Tuning a minibinder against a plant SET domain-containing protein

The starting design was a 63-residue minibinder that lay against its target, a SET domain-containing protein from Pentapetalae, mainly by pairing strands with it. All structures here are models, and every reported gain, loss or lack of change is a computed estimate rather than a measurement.

Target sequence: MANPEAKLETFLQWLQANRVELRGCNIKYCDSRKGFGIFSDKDVSDGIMLVVPLELAITPMRVLQDPFLGPECRALFEEGDVDDRFLMMLFLTVERLRKGSLWKPYLDMLPTTFGNTLWFSEEELQELRGTNLYRATELQKKSLLNLYETKVKDLAKKLLNLDGDSEIEVCFEDFLWANSVFWSRALNIPMPRSYVFPEMQDVHQSGTPEADKKGYSISLM

Starting binder sequence: SPYVFFLFFPDIIVKDGGKPLPVVIVVDDDVDVDDVDADAVLVVRYDEERNAIVVQVRFKKRR

Here is the predicted structure of the unmutated complex.
Amino acid sequence: MANPEAKLETFLQWLQANRVELRGCNIKYCDSRKGFGIFSDKDVSDGIMLVVPLELAITPMRVLQDPFLGPECRALFEEGDVDDRFLMMLFLTVERLRKGSLWKPYLDMLPTTFGNTLWFSEEELQELRGTNLYRATELQKKSLLNLYETKVKDLAKKLLNLDGDSEIEVCFEDFLWANSVFWSRALNIPMPRSYVFPEMQDVHQSGTPEADKKGYSISLM
Amino acid sequence: SPYVFFLFFPDIIVKDGGKPLPVVIVVDDDVDVDDVDADAVLVVRYDEERNAIVVQVRFKKRR
């Protein structure tokens, strides 16, 4: 990929095209470990720094409405087989690999490796043997590998084939990357019920995905 | 209110005089900045009028 300045220019153009607002701040390259960051200007007082239109935000609702990912993801979600976190990680896995992602300028700005223990070499892991951290890391890797083998690998490959990208292989490392992006960057934000359930006003508790699986479908206005 | 995951990108660095300040990130919370162990608070929330996710900075008043 291009040097950091070229990636930044592409990203800024993409932000402007999608009506993202940066107020009293700018984006700069930090270093190879952090990548890019948003820096406040020295004259900024209290106030809004960043405005991301909801249509550009990556949320489970956005994934369920995606023209390529949505139909398969809705089926799985309605059956109770997957949750909202899985949808986010699947989205990241597929969108990074597909050739024509509308999210490419954002995805290109993300780190390609991470410093958590899931990314440790075997030698680094051996230094942790006998600790609770070592045991937790091995359990996490086992859990992620199982999820990759049983759900992600074939589903992501299917979605890539539908998009015309049949030559692209989906590796465990692609899913591990998506998992690391999600847990390092995702925030859980309260949203109005009208966003989550725009056409369904059920008098039951419809604020959880499990309650919505009683034959209802999720749609956005 | 139901919660929805939102990807936050890139890292936000608040500066005073060119130096990074310690910050705390909170989600849709009315936190008193004077009560946190940081120089600023970043509040991330859904803004209904904008139909957007916003990040708002609040600085400690006693600098």

The binder's first strand made backbone hydrogen bonds with target L187, I189 and M191, while its F5 and L7 reached toward helical residues, including target M88 and F182. The second strand paired with target I38 and S40, and the fifth ran along target residues 47 to 54. Each mutant below was made from the running best, initially this design, and mutations always refer to the binder.

The first mutant was L42F/Y46S/R50K. L42 had grazed target M49, Y46 had rested on target M191 and P192, and R50 had touched target V51 near the like charge of target R23. With these mutations, the binder was predicted to bind far less tightly. The pose shifted: F42 settled against target V52, L54, A57 and I189, S46 bonded to the backbone of target G47, and K50 made no lasting contact. Adding one ring and removing another may have upset the original fit.

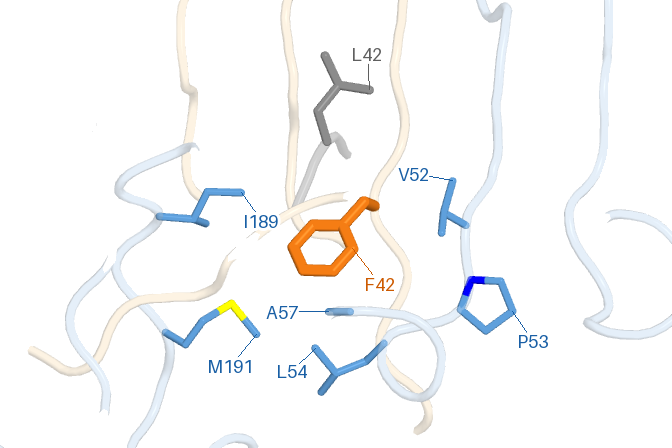
L42F near target V52, L54, A57 and I189, with the old binder laid onto the new pose, the old side chain gray, the new one orange and target residues blue. Dashes in these pictures mark polar contacts in a single prediction; only those that persist from model to model count as bonds in the text.

In L7M/L42M/V44I/E48N, the main contacts at stake were those of L7, among target I58, M88, L92 and Y106, and V44, on target L187 and I189. Predicted affinity stayed level with the running best, which remained in place. M7 met target V52 and Y106, I44 kept target L187, and M42 and N48 had no stable partners. The hydrophobic replacements seemed to exchange one adequate fit for another.

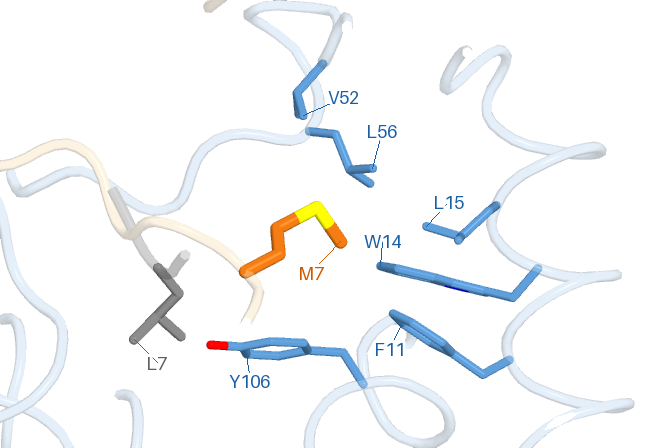
L7M near target V52, L56 and Y106, with the old binder laid onto the new pose.

N51S/I53M/F59L altered the fifth strand, where N51 had paired with target L54, I53 with target V52, and F59 had touched target S45 and D46. The combination was computed to be neutral for binding and was not kept. L59 lost its contacts, but S51 and M53 preserved the strand pairing, probably because backbone hydrogen bonds can accommodate different side chains.

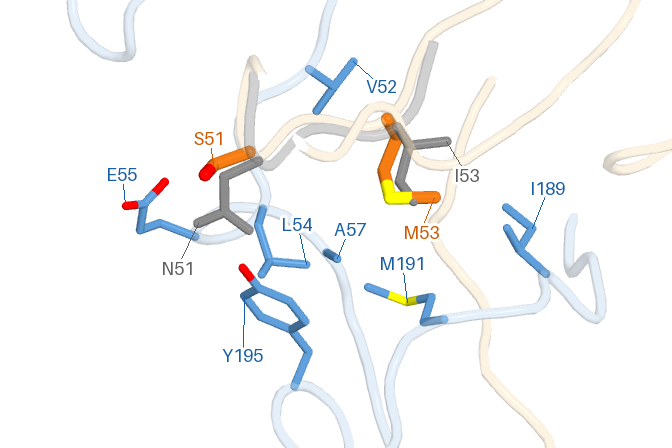
I53M and N51S beside target V52, L54, I189 and M191.

P10L changed a loop proline that had only brushed target F36. Carrying this mutation, the binder was predicted to bind better, and it became the running best. L10 nestled among target F11, I27, F36 and I38, and binder L7 gained backbone pairing with target I58. Leucine reaches farther than proline and frees the backbone, so it probably filled a hydrophobic pocket that had been left open.

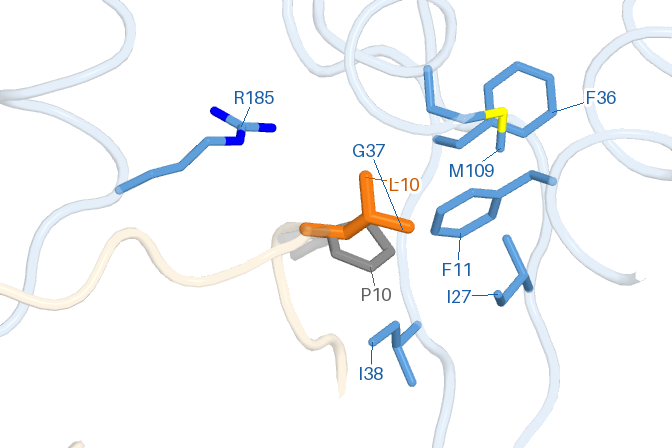
P10L among target F11, I27, F36 and I38.

F6E/L10V/R50W changed that leucine, R50 beside target V51, and F6, which had paired with target L187 and covered target A57 and I189. With these mutations, the modelled binder held the target less tightly. The pose moved, V10 left the pocket for target R185, E6 bonded to target Y106, and W50 lay on target I48 and V51. A charge on a nonpolar surface and a shorter side chain at position 10 were both plausible costs.

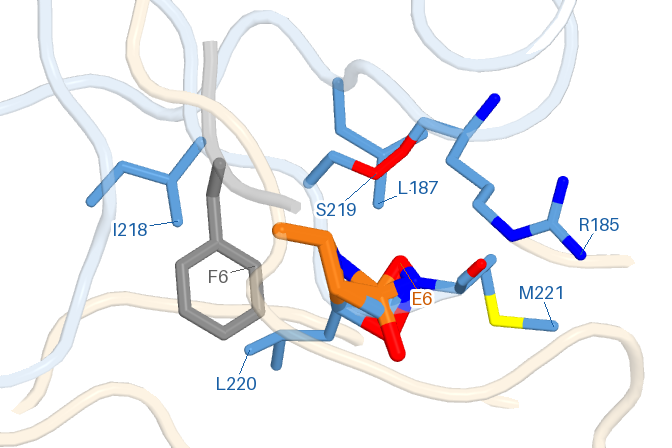
F6E near target R185 and L187, with the old binder laid onto the new pose.

F5Y added a hydroxyl to the ring lying against target P60, D84, R85, M88, F182 and N188. The computed affinity was unchanged, and the running best stood. Y5 kept all these neighbors except target M88, suggesting that this partly polar site accepted either ring.

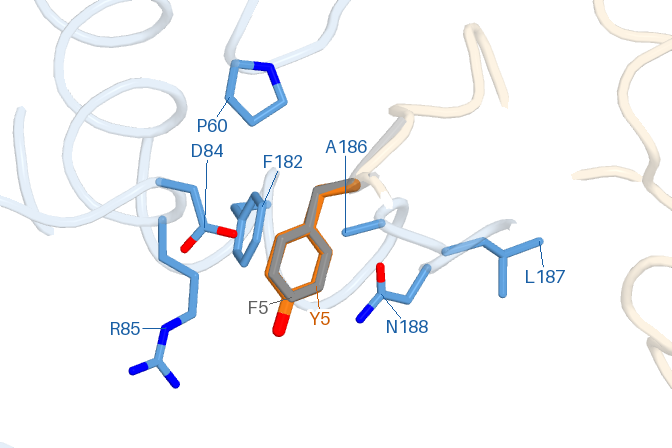
F5Y beside target P60, D84, R85, F182 and N188.

In I12K/K15R/R50Q, I12 had lain on target I38 and M49, K15 had touched target F39 and paired with target S40 and K42, and R50 had sat by target R23 and V51. The set was predicted to be unfavorable for binding. In a shifted pose, K12 turned toward target K34 and G37, while R15 and Q50 made only glancing contacts. Lost hydrophobic packing and weaker pairing along the second strand may have outweighed any relief from charge repulsion at position 50.

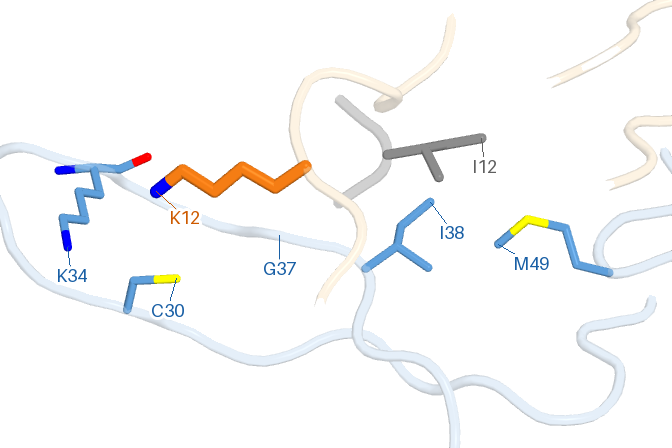
I12K near target K34, G37, I38 and M49.

Q56E put a negative charge on a residue touching target G47 and I48. Carrying it, the binder was expected to bind like the running best, which it did not replace. E56 kept the same neighbors, so the contact apparently depended little on the tip of the side chain.

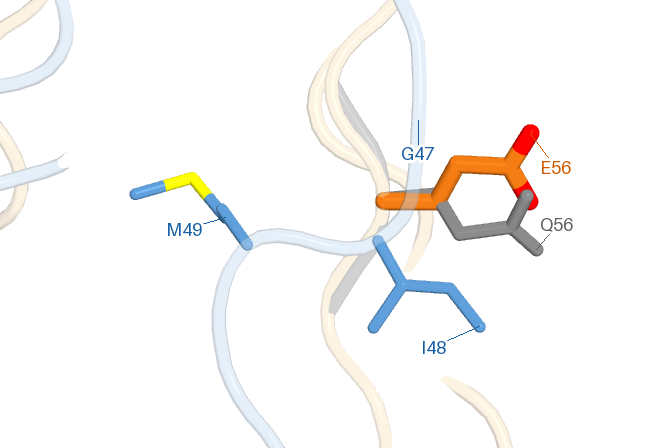
Q56E beside target G47, I48 and M49.

F5Y/F6V/V27T revisited the two rings, F5 by target F182 and F6 on target A57 and I189, and changed V27, also on target I189. With these mutations, the binder was predicted to bind more tightly, and all three were carried forward. V6 kept its pairing with target L187 and lay on target T59 and I189, while Y5 and T27 retained most earlier contacts. Valine favors strands and may have fitted more easily. F5Y alone had been neutral, which pointed to the other mutations or to the combination.

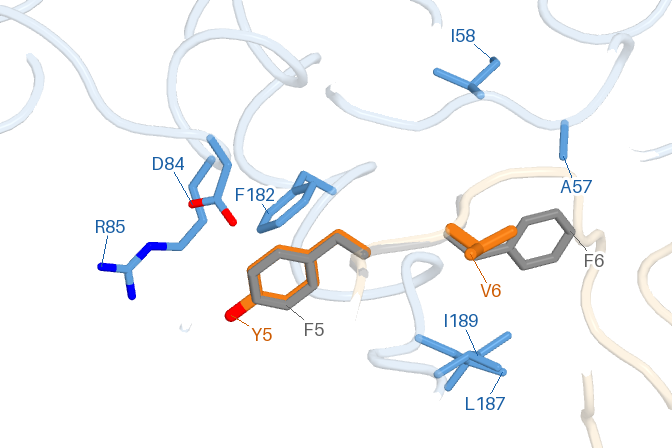
F5Y and F6V near target D84, R85, F182, L187 and I189.

Next came P2V/Y3Q/D16R/F59L. P2 had paired with target M191, Y3 had covered target residues 188 to 190, D16 had touched target K42, and F59 had met target K42 and D46. Predicted affinity improved, making this mutant the running best. V2 kept the pairing, and Q3 and L59 made fewer contacts. R16, however, hydrogen-bonded to target S40 and K42 and formed a salt bridge with target D43. Arginine's fit to this acidic loop was a likely contributor, although it was never tested alone.

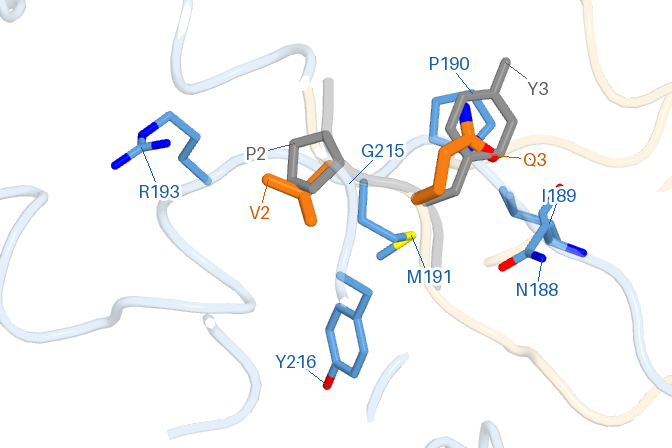
P2V and Y3Q near target P190, M191 and R193.

Y5V/V6L/F9Y/R50F changed Y5 by target F182, V6 on target T59 and I189, F9 among target W14, L15, V20, V52, L56 and Y106, and R50, by then salt-bridged to target D46. The set was computed to be unfavorable for binding. V5 and L6 hardly reached the target, Y9 moved to target R185 and L187, and F50 lay on target R23, I48 and V51. Binder V2 also lost its pairing. The first strand had probably loosened, and a hydroxyl may have been unwelcome in the largely nonpolar pocket around position 9.

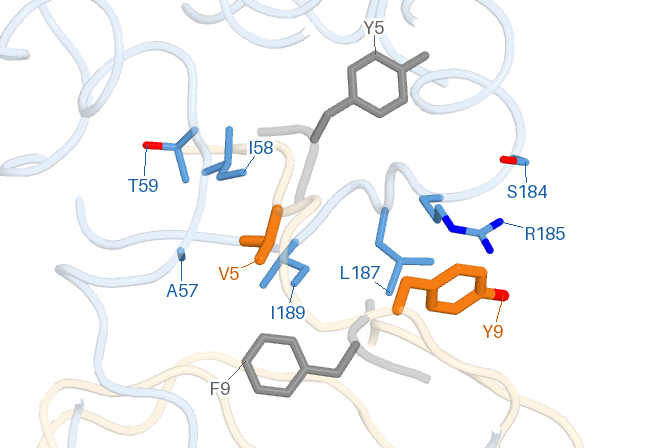
Y5V and F9Y near target I58, T59, R185 and L187, with the old binder laid onto the new pose.

V2Y/L10R/K15L/R16A replaced V2 on target R193 and V196, L10 in its pocket, K15 on target F39, and R16 at the acidic loop. Carrying these mutations, the binder was predicted to bind worse than the running best. Y2 added contact with target F197 and L15 still bonded to target S40, but R10 left the pocket and sat near the like charge of target R185. A16 was too short to maintain arginine's bonds. The losses at positions 10 and 16 seemed the likeliest causes.

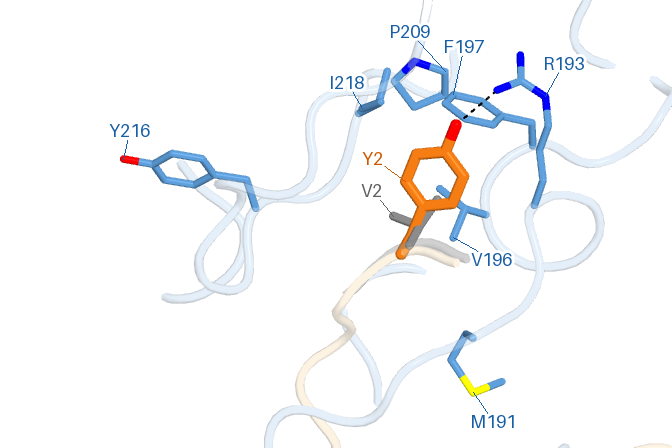
V2Y beside target M191, R193, V196 and F197.

In Y5N/R16E/R45K, Y5 had packed by target R85 and F182, R16 had bridged to target D43, and R45 had skimmed target I48 and I189. With these mutations, the binder was expected to bind less tightly. N5 hydrogen-bonded to target D84 and N188, but E16 and K45 found no stable partners. The new bonds apparently could not make up for a missing ring and a reversed charge beside target aspartates.

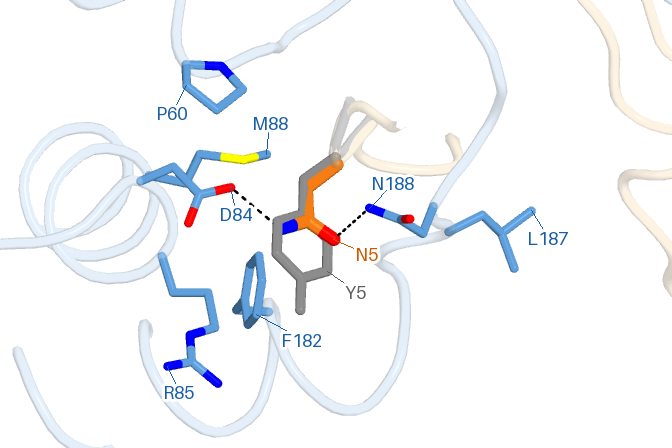
Y5N near target D84, M88, F182 and N188.

F8V/R16K/V57T changed F8, which had paired with target R185 and covered target L187, along with R16 on target residues 40 to 43 and V57 on target M49. Computed affinity fell far below that of the running best. V8 made only light contacts, whereas T57 kept the old ones. K16 retained the salt bridge to target D43 but lost the hydrogen bonds. Positive charge alone may therefore have been insufficient, though losing the F8 ring could have mattered as much.

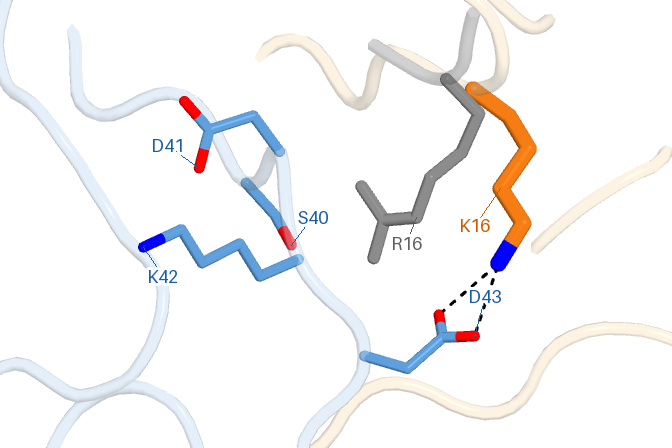
R16K beside target S40, D41, K42 and D43.

D47E lengthened a side chain that had scarcely touched target I48. It was predicted to be neutral for binding and was not kept. E47 remained equally peripheral. Binder R50 lost its salt bridge with target D46, suggesting that this bridge contributed little.

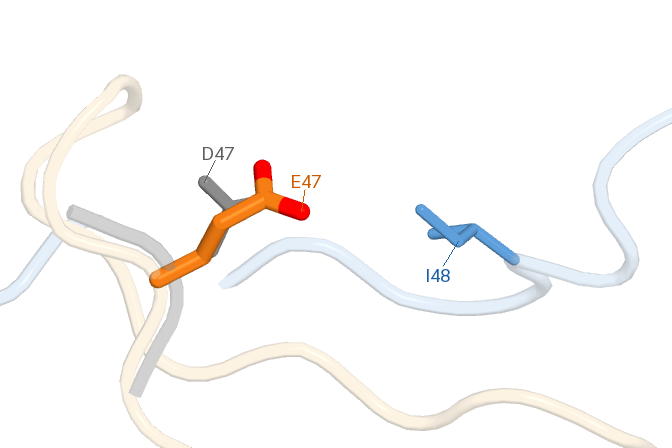
D47E beside target I48.

In V2I/V4F/L42M, V2 had rested on target R193 and V196, V4 on target T59 and M191, and L42 lightly on target M49. Carrying these mutations, the binder was predicted to bind far worse than the running best. I2 and F4 both gained neighbors, with F4 reaching target P60, M61, Y195 and V196, while binder K15 and R16 lost bonds to target S40. The contacts did not readily explain so large a drop. L42M had appeared in a neutral mutant, so crowding in the first strand was one possibility.

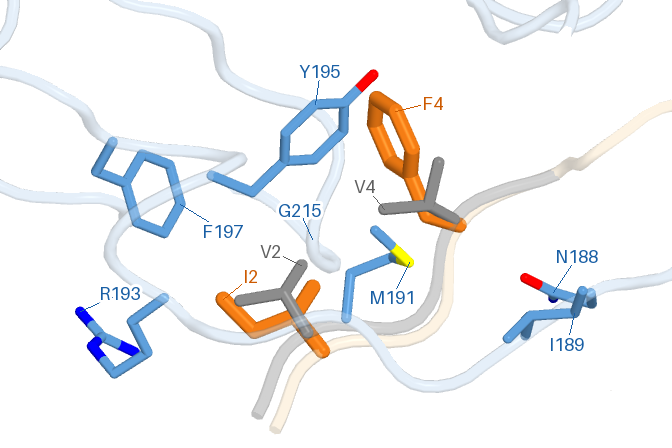
V4F and V2I near target I189, M191, R193, Y195 and F197.

The best design overall carried P2V/Y3Q/F5Y/F6V/P10L/D16R/V27T/F59L. It was predicted to bind far better than the starting design, and its interface was modelled with confidence.

Final binder sequence: SVQVYVLFFLDIIVKRGGKPLPVVIVTDDDVDVDDVDADAVLVVRYDEERNAIVVQVRLKKRR

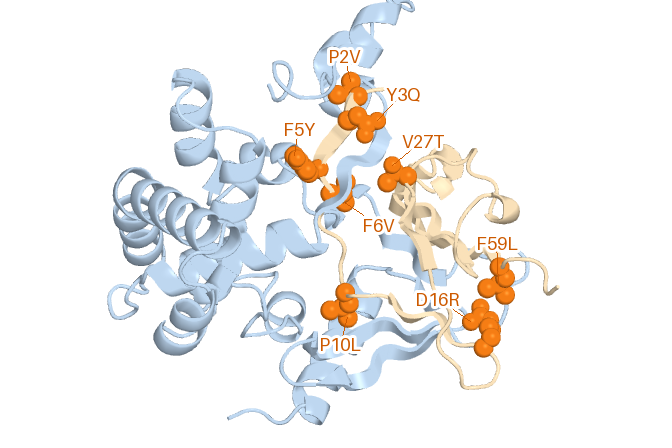
The final complex, with the target pale blue, the binder pale orange and side chains that differ from the start as orange spheres.

For this target, the predictions favored backbone pairing by the binder's first, second and fifth strands, supported by a few well-placed side chains. The clearest was leucine at position 10, in the pocket of target F11, I27, F36 and I38. Evidence from combined mutations also favored compact valines at binder positions 4 and 6, an aromatic ring at 5, phenylalanines at 8 and 9, a hydrophobic residue at 12, and arginine at 16 facing target S40 to D43. Binder positions 47 and 56 tolerated conservative changes, as did 51 and 53 when changed together.

The predictions argued against charges at the hydrophobic positions 6, 10 and 12, against removing the rings at 5, 8 and 46, and against replacing R16. Extra bulk at positions 4 and 42 was also suspect, since it added contacts in mutants that were nevertheless computed to bind far worse.